Client: The target is a bacterial DUF3024 domain-containing protein.

Target sequence: MALSEFEIKRIEKAGTVFLSEHRPPPEIRSKLDIGWRLENQSVYIFETRPIWNEPSQYHDLDIAKATFVLKHGVWKIYWMKRDLKWHSYEPKSQVKTIEQVFKVVTEDQYGCFFG

Starting minibinder sequence: SKKELMQDFFANGGAKIGFDEFIRRVREALKNSSLRFQLHIARVIFEDVANSLIDALDAGEISKEEFEIKLGNATKQFEKVKKYWEEEIRKENQ

The predicted pose of the binder on its target:
Amino acid sequence: MALSEFEIKRIEKAGTVFLSEHRPPPEIRSKLDIGWRLENQSVYIFETRPIWNEPSQYHDLDIAKATFVLKHGVWKIYWMKRDLKWHSYEPKSQVKTIEQVFKVVTEDQYGCFFG
Amino acid sequence: SKKELMQDFFANGGAKIGFDEFIRRVREALKNSSLRFQLHIARVIFEDVANSLIDALDAGEISKEEFEIKLGNATKQFEKVKKYWEEEIRKENQ
């Protein structure tokens, strides 16, 4: 039950577009950057920030996860609440395409992702 | 640099750029991003200034009185920024 090579390439293209359009300006990236990764059937979107008082060290904070559900051909969207658990993104809990996943997260209509 | 000008808005009361120009620079730099992400970046810039003031106080480079004044001024500027973006977000959600 793995994503196909075609689906992986589509995800990589969408992730590249996401970064090209929404990554902070270079002069801010030492304080906040964004990224994405694919692990199994889930795409994670995260922030990278320096550790306070350790500016040469960085940590990633996962802020969104989208899991592809092969049975229904949809992406389920989750967000990280302050309890550090994944919660369904109720305003738009599923979308059909990876491009829509990135769009929902970047629009952040309710402040759940970048808050 | 562009970052130094935006930090000046919080650190020095906008001696180099004022409120409208600060807003314009953030909006332009992040024009493809949501209003919420724009506010998020503005907050990160403010936090960087606040942390620099803490470091300066801890290093003995500024007095406690100077720290309190500068942090208070930076916070006042950020409250104006926050109010601006919160109102823009409210308009967008109508």

Consultant: All the structures and shifts in binding here are computed predictions, and none is confirmed by measurement.

Client: Is binding preserved in the R43H mutant, in the binder's third helix?

Consultant: Yes, it is predicted to be essentially preserved. Arginine only grazes target G115, and histidine makes no lasting contact, so this side chain seems to contribute little. The start remains the best design so far.

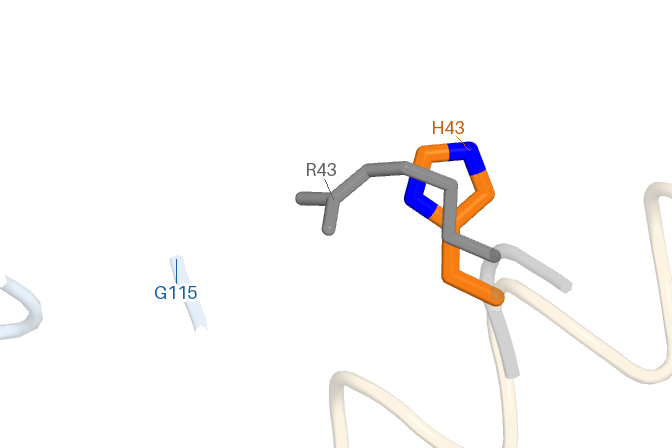
R43H beside target G115, with the old side chain in gray, the new one in orange and target residues in blue. The close-ups each come from a single predicted structure, whose polar contacts are dashed; only those that persist from model to model count as bonds in the text.

Client: After T75I, in the fourth helix, does the binder bind more or less avidly?

Consultant: Apparently neither; predicted binding looks unchanged. Neither threonine nor isoleucine steadily touches the target, and the change is not kept.

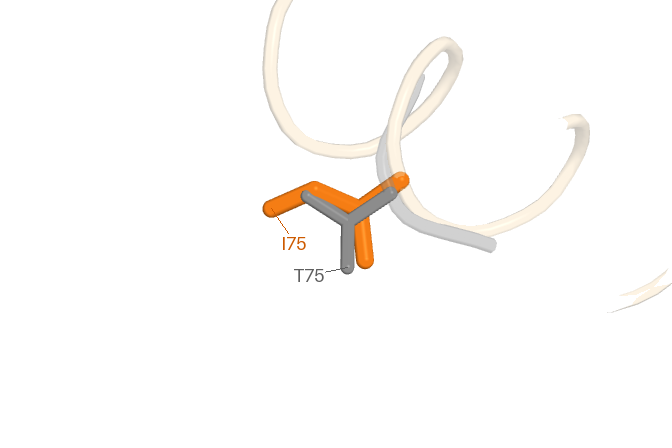
T75I, with no target residue near enough to draw.

Client: Does H40W, in the third helix, favor or disfavor binding?

Consultant: It strongly disfavors predicted binding. Histidine hydrogen-bonds to target E47 and to the backbone of target F114, and also rests against F114. With tryptophan, the binder cannot be placed reliably. The larger ring probably fits poorly into a site with precise polar geometry.

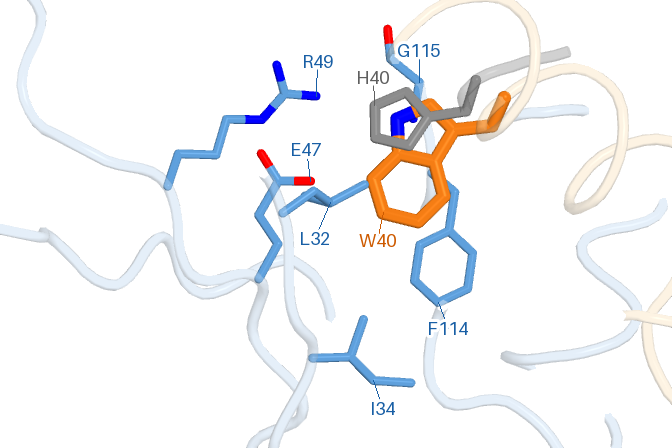
H40W among target L32, I34, E47, R49, F114 and G115.

Client: Is binding preserved with R36L, earlier in that helix?

Consultant: No, it is predicted to be reduced. Arginine lies along the target loop from D108 to G111, hydrogen-bonding to the backbone of D108 and Q109. The mutant's placement is uncertain, but leucine's side chain cannot make such bonds, which may explain the loss.

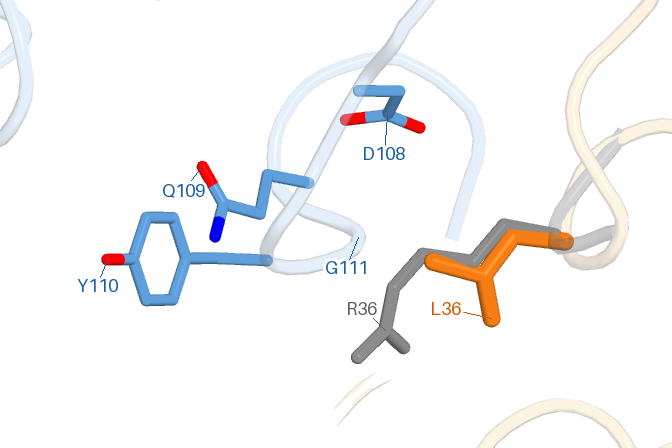
R36L beside target D108, Q109, Y110 and G111.

Client: After H40Q, is binding more or less avid?

Consultant: Far less avid, the predictions suggest. No dependable arrangement emerges to show what becomes of the bonds to target E47 and F114. Since polar glutamine and aromatic tryptophan both fare badly, I infer that the site needs histidine's particular combination of shape and hydrogen bonding.

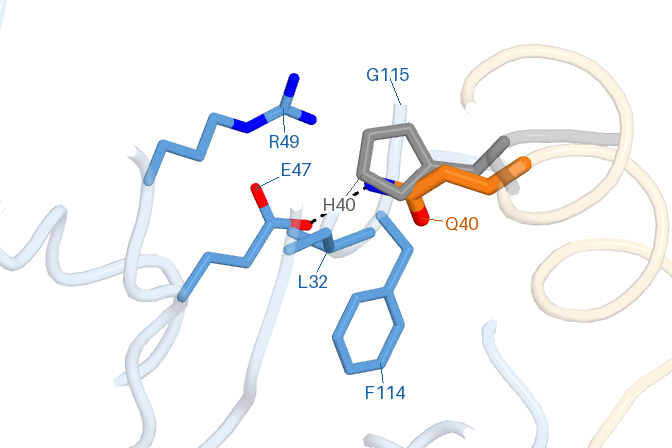
H40Q among target L32, E47, R49, F114 and G115.

Client: Comment on whether I41W, next along the helix, favors binding.

Consultant: It disfavors binding in the predictions. Isoleucine nestles against target P24 and I28. Tryptophan is also hydrophobic but may be too bulky for that patch, though there is no trustworthy structure to confirm it.

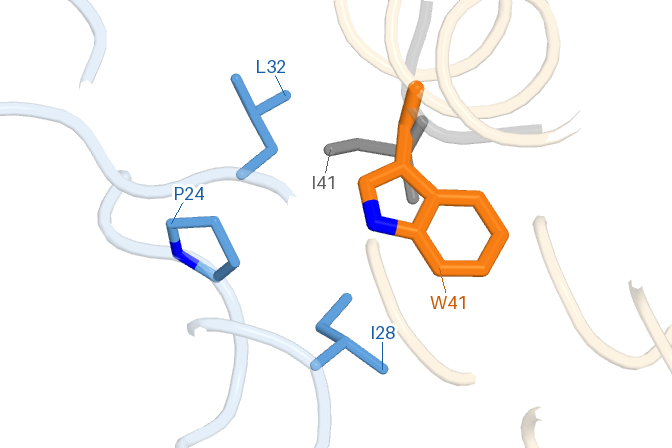
I41W near target P24, I28 and L32.

Client: Is binding preserved with N51F, further down the third helix?

Consultant: Yes, computed binding is essentially preserved. Asparagine rests against target W52, whereas phenylalanine only brushes it. Putting one aromatic ring near another does not guarantee stacking, and the binder keeps N51.

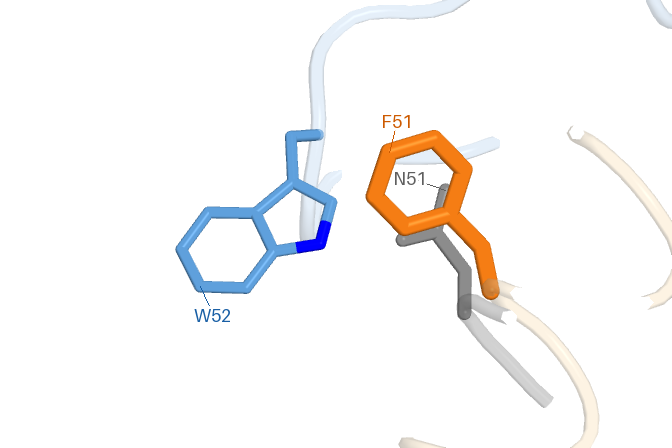
N51F beside target W52.

Client: After S34Y, in the loop before that helix, does the binder hold more or less avidly?

Consultant: Less avidly, it seems from the predictions. Serine hydrogen-bonds to the backbone of target T106 and touches target E107. The mutant's docking is unclear, but tyrosine carries its hydroxyl much further out, probably too far for the same bond.

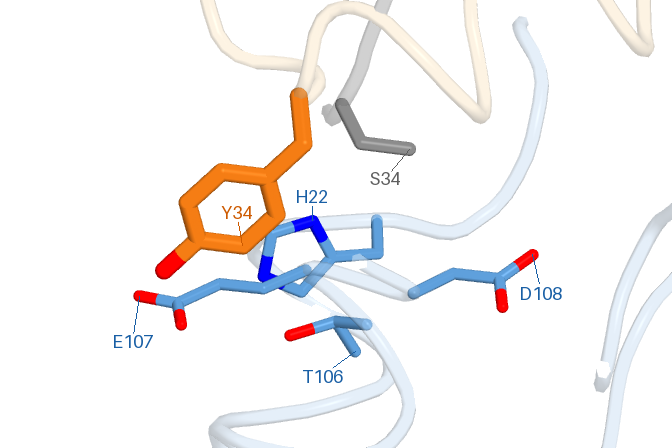
S34Y near target H22, T106, E107 and D108.

Client: Does R36S favor or disfavor binding?

Consultant: It is predicted to do neither. Serine gives up arginine's reach along the target loop, but touches target D108 and hydrogen-bonds to it. Set beside leucine's result, this suggests that a polar link matters more here than length or charge. The binder keeps R36.

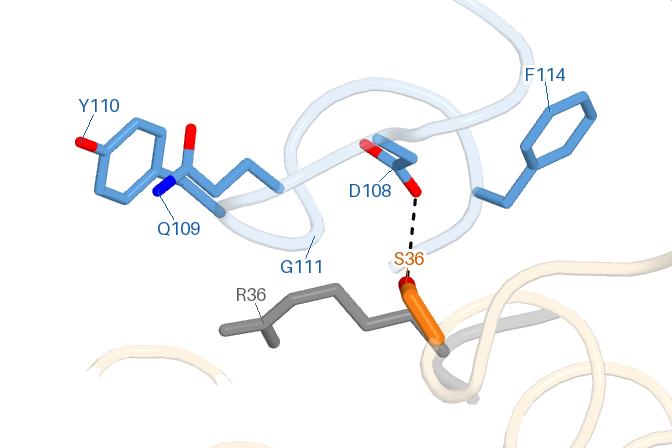
R36S beside target D108, Q109, Y110, G111 and F114.

Client: Is binding preserved in the S34H mutant?

Consultant: No, it is expected to be reduced. The change removes the serine that bonds to target T106, and the resulting complex is uncertain. Both rings tried here do worse, so space may be tight. The start is still the best design so far.

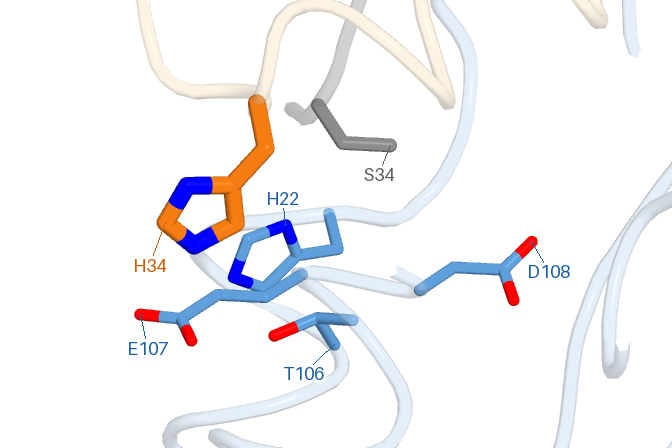
S34H near target H22, T106, E107 and D108.

Client: After D55R, late in the third helix, is binding more or less avid?

Consultant: More avid, as modelled. Aspartate has no stable contact, while the longer arginine hydrogen-bonds to the backbone of target W52 and leans against target P55. Its reach and its ability to donate hydrogen bonds probably extend the interface. Binder M6 also meets target I28. This mutant becomes the best design so far.

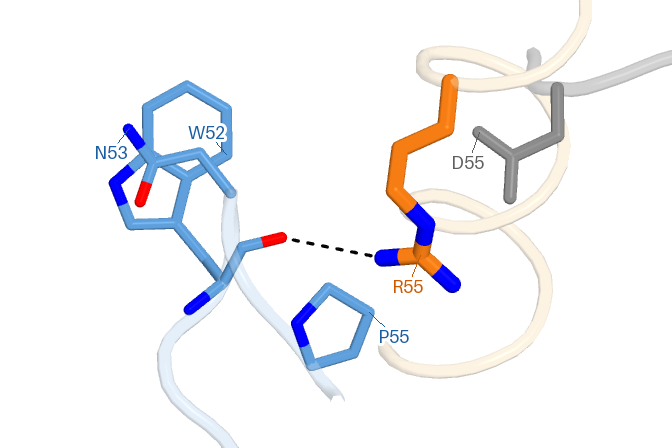
D55R beside target W52, N53 and P55.

Client: On that design, does R55F favor or disfavor binding?

Consultant: It disfavors predicted binding. Phenylalanine loses both the bond to target W52 and the contact with target P55, so hydrophobic bulk appears to be no substitute. Binder R55 stays.

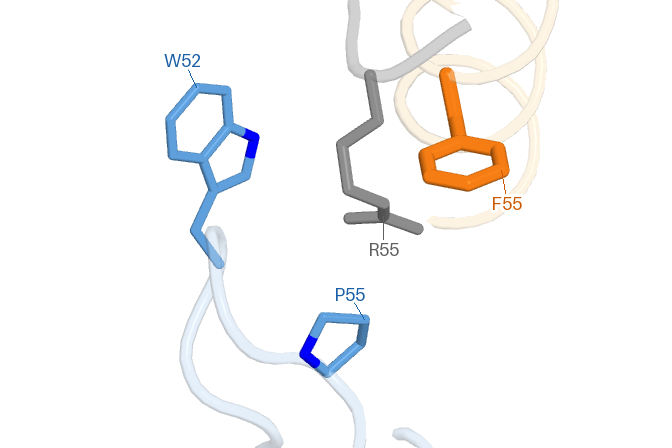
R55F near target W52 and P55.

Client: Is binding preserved with V44I, in the middle of the third helix?

Consultant: Yes, essentially preserved in the predictions. Isoleucine keeps valine's contacts with target K31 and L32 and also reaches target R49. The extra carbon seems to fit without clear benefit, so it is not carried forward.

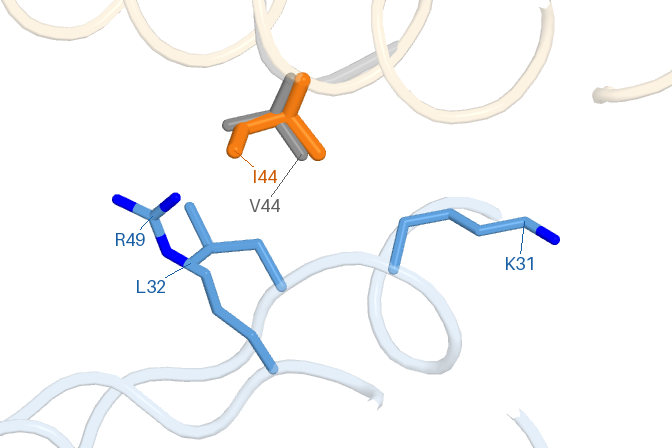
V44I among target K31, L32 and R49.

Client: After V44Q, does the binder bind more or less avidly?

Consultant: Far less avidly, by prediction. Glutamine still touches target L32 and gains a hydrogen bond to target R49, but leaves target K31. Valine and isoleucine both suit this spot, so burying a polar amide probably costs more than the new bond repays.

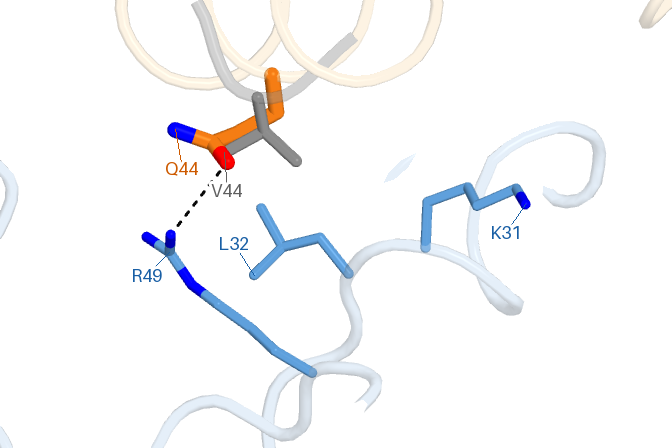
V44Q among target K31, L32 and R49.

Client: Comment on whether R36K favors or disfavors binding.

Consultant: It does neither, as computed. In the best design so far, arginine hydrogen-bonds to the backbone of target Q109, and lysine does the same. That fits the idea that a polar link is enough here. Arginine is retained.

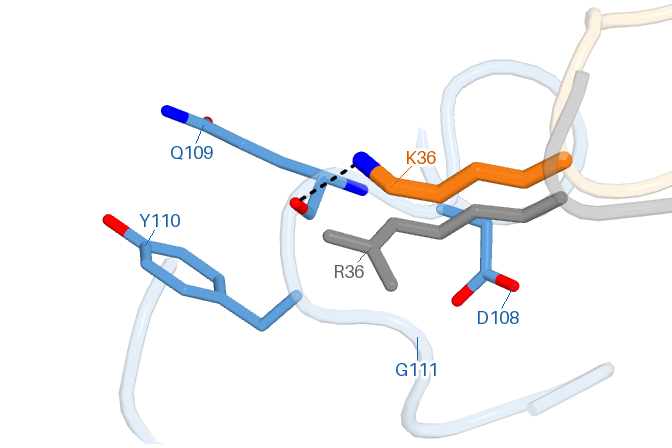
R36K beside target D108, Q109, Y110 and G111.

Client: Is binding preserved with K2L, at the start of the first helix?

Consultant: Preserved and greatly improved, the predictions say. Lysine only skims target E27. Leucine lies against target E27 and I28, and its backbone hydrogen-bonds to E27. A nonpolar side chain plausibly lets this helix end settle onto the target. Other contacts shift too: binder K3 meets target K31 and binder F37 meets target P24, while binder M6 leaves target I28. The best design so far now carries K2L and D55R.

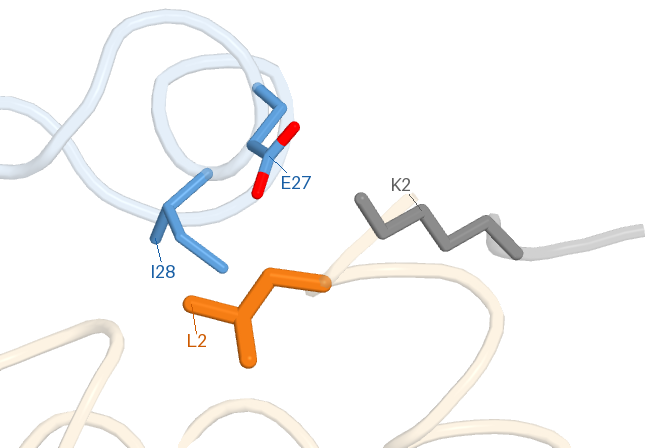
K2L beside target E27 and I28, with the old binder laid onto the new pose.

Client: After L2N, is binding more or less avid?

Consultant: Much less avid, as modelled. Asparagine is close to leucine in size, yet loses the contact with target I28 and the backbone bond to target E27, which it hardly reaches. With lysine also poorer, hydrophobic character looks like the important property.

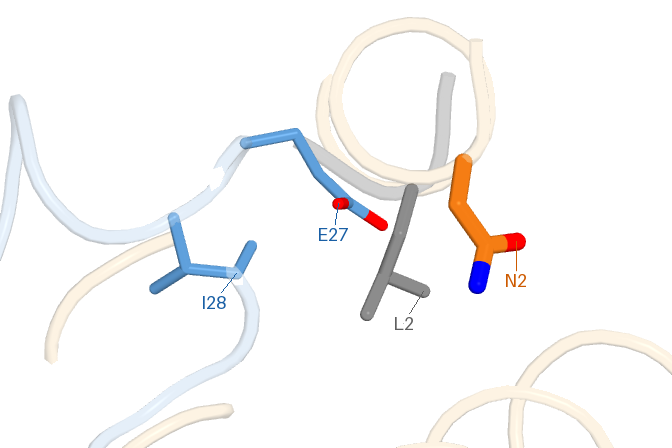
L2N beside target E27 and I28.

Client: Does R55N favor or disfavor binding?

Consultant: It is predicted to disfavor binding. Asparagine holds neither target W52 nor target P55, and a new hydrogen bond from binder N51 to W52 apparently does not compensate. Asparagine can donate hydrogen bonds but is probably too short here, so arginine stays.

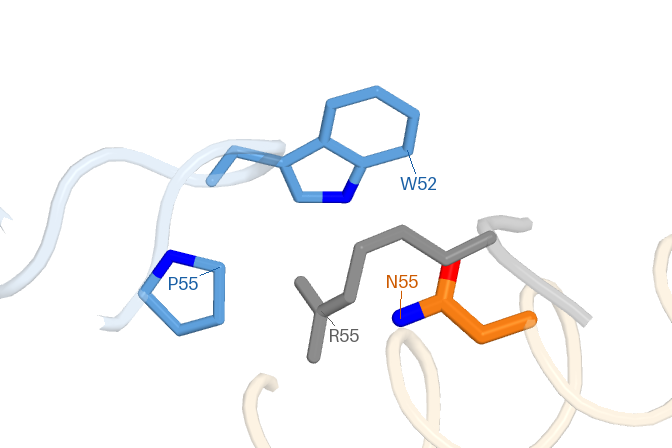
R55N near target W52 and P55.

Client: Is binding preserved with K3L, in the first helix?

Consultant: Preserved and improved, according to the predictions. Lysine touches target E27 and K31 and hydrogen-bonds to target S30. Leucine gives up that bond and sits against target I28 and K31. The gain may come from covering hydrophobic I28 and from removing a positive charge beside K31. This change is kept.

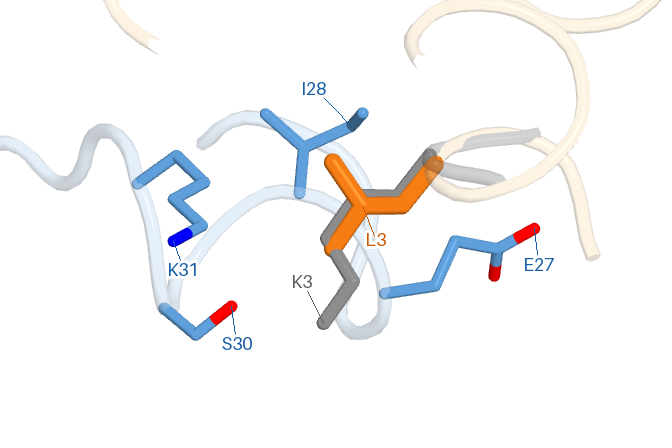
K3L among target E27, I28, S30 and K31.

Client: Which design is best overall?

Consultant: The one combining K2L, K3L and D55R. It is predicted to bind far better than the start, and its interface is modelled with confidence.

Final sequence: SLLELMQDFFANGGAKIGFDEFIRRVREALKNSSLRFQLHIARVIFEDVANSLIRALDAGEISKEEFEIKLGNATKQFEKVKKYWEEEIRKENQ

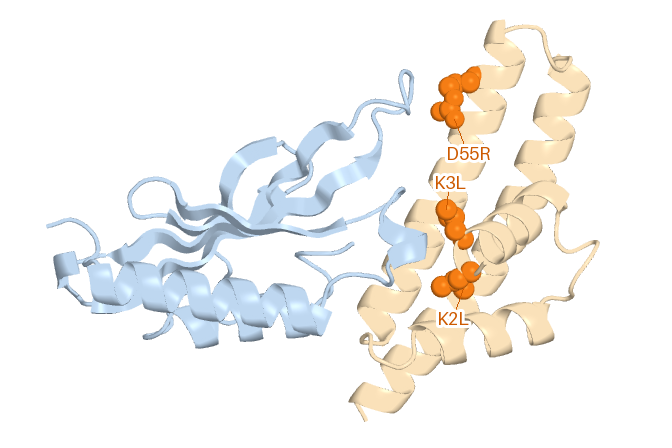
The whole final complex, with the target in pale blue, the binder in pale orange and side chains that differ from the start as orange spheres.

Client: What does this target want from a binder?

Consultant: The predictions favor an interface carried by the binder's third helix. At its center, histidine at position 40 bonds to target E47 and rests on target F114. Around it, hydrophobic binder residues F37, I41 and V44 cover target P24, I28, L32 and F114. Binder E47 and D48 form salt bridges with target R49 and K31 respectively, although no mutant tests those positions or F37.

At the edges, the predictions favor leucines at binder positions 2 and 3 against target I28, and a long hydrogen-bond donor, arginine, at 55 to reach the backbone of target W52. Position 36 needs a polar link to the target loop around D108 and Q109, which arginine, lysine or serine can supply.

They argue against replacing binder H40, placing large rings at 34 or 41, using polar side chains at 2 or 44, putting leucine at 36, and using short or nonpolar side chains at 55. The changes tried at 43, 51 and 75 make little predicted difference.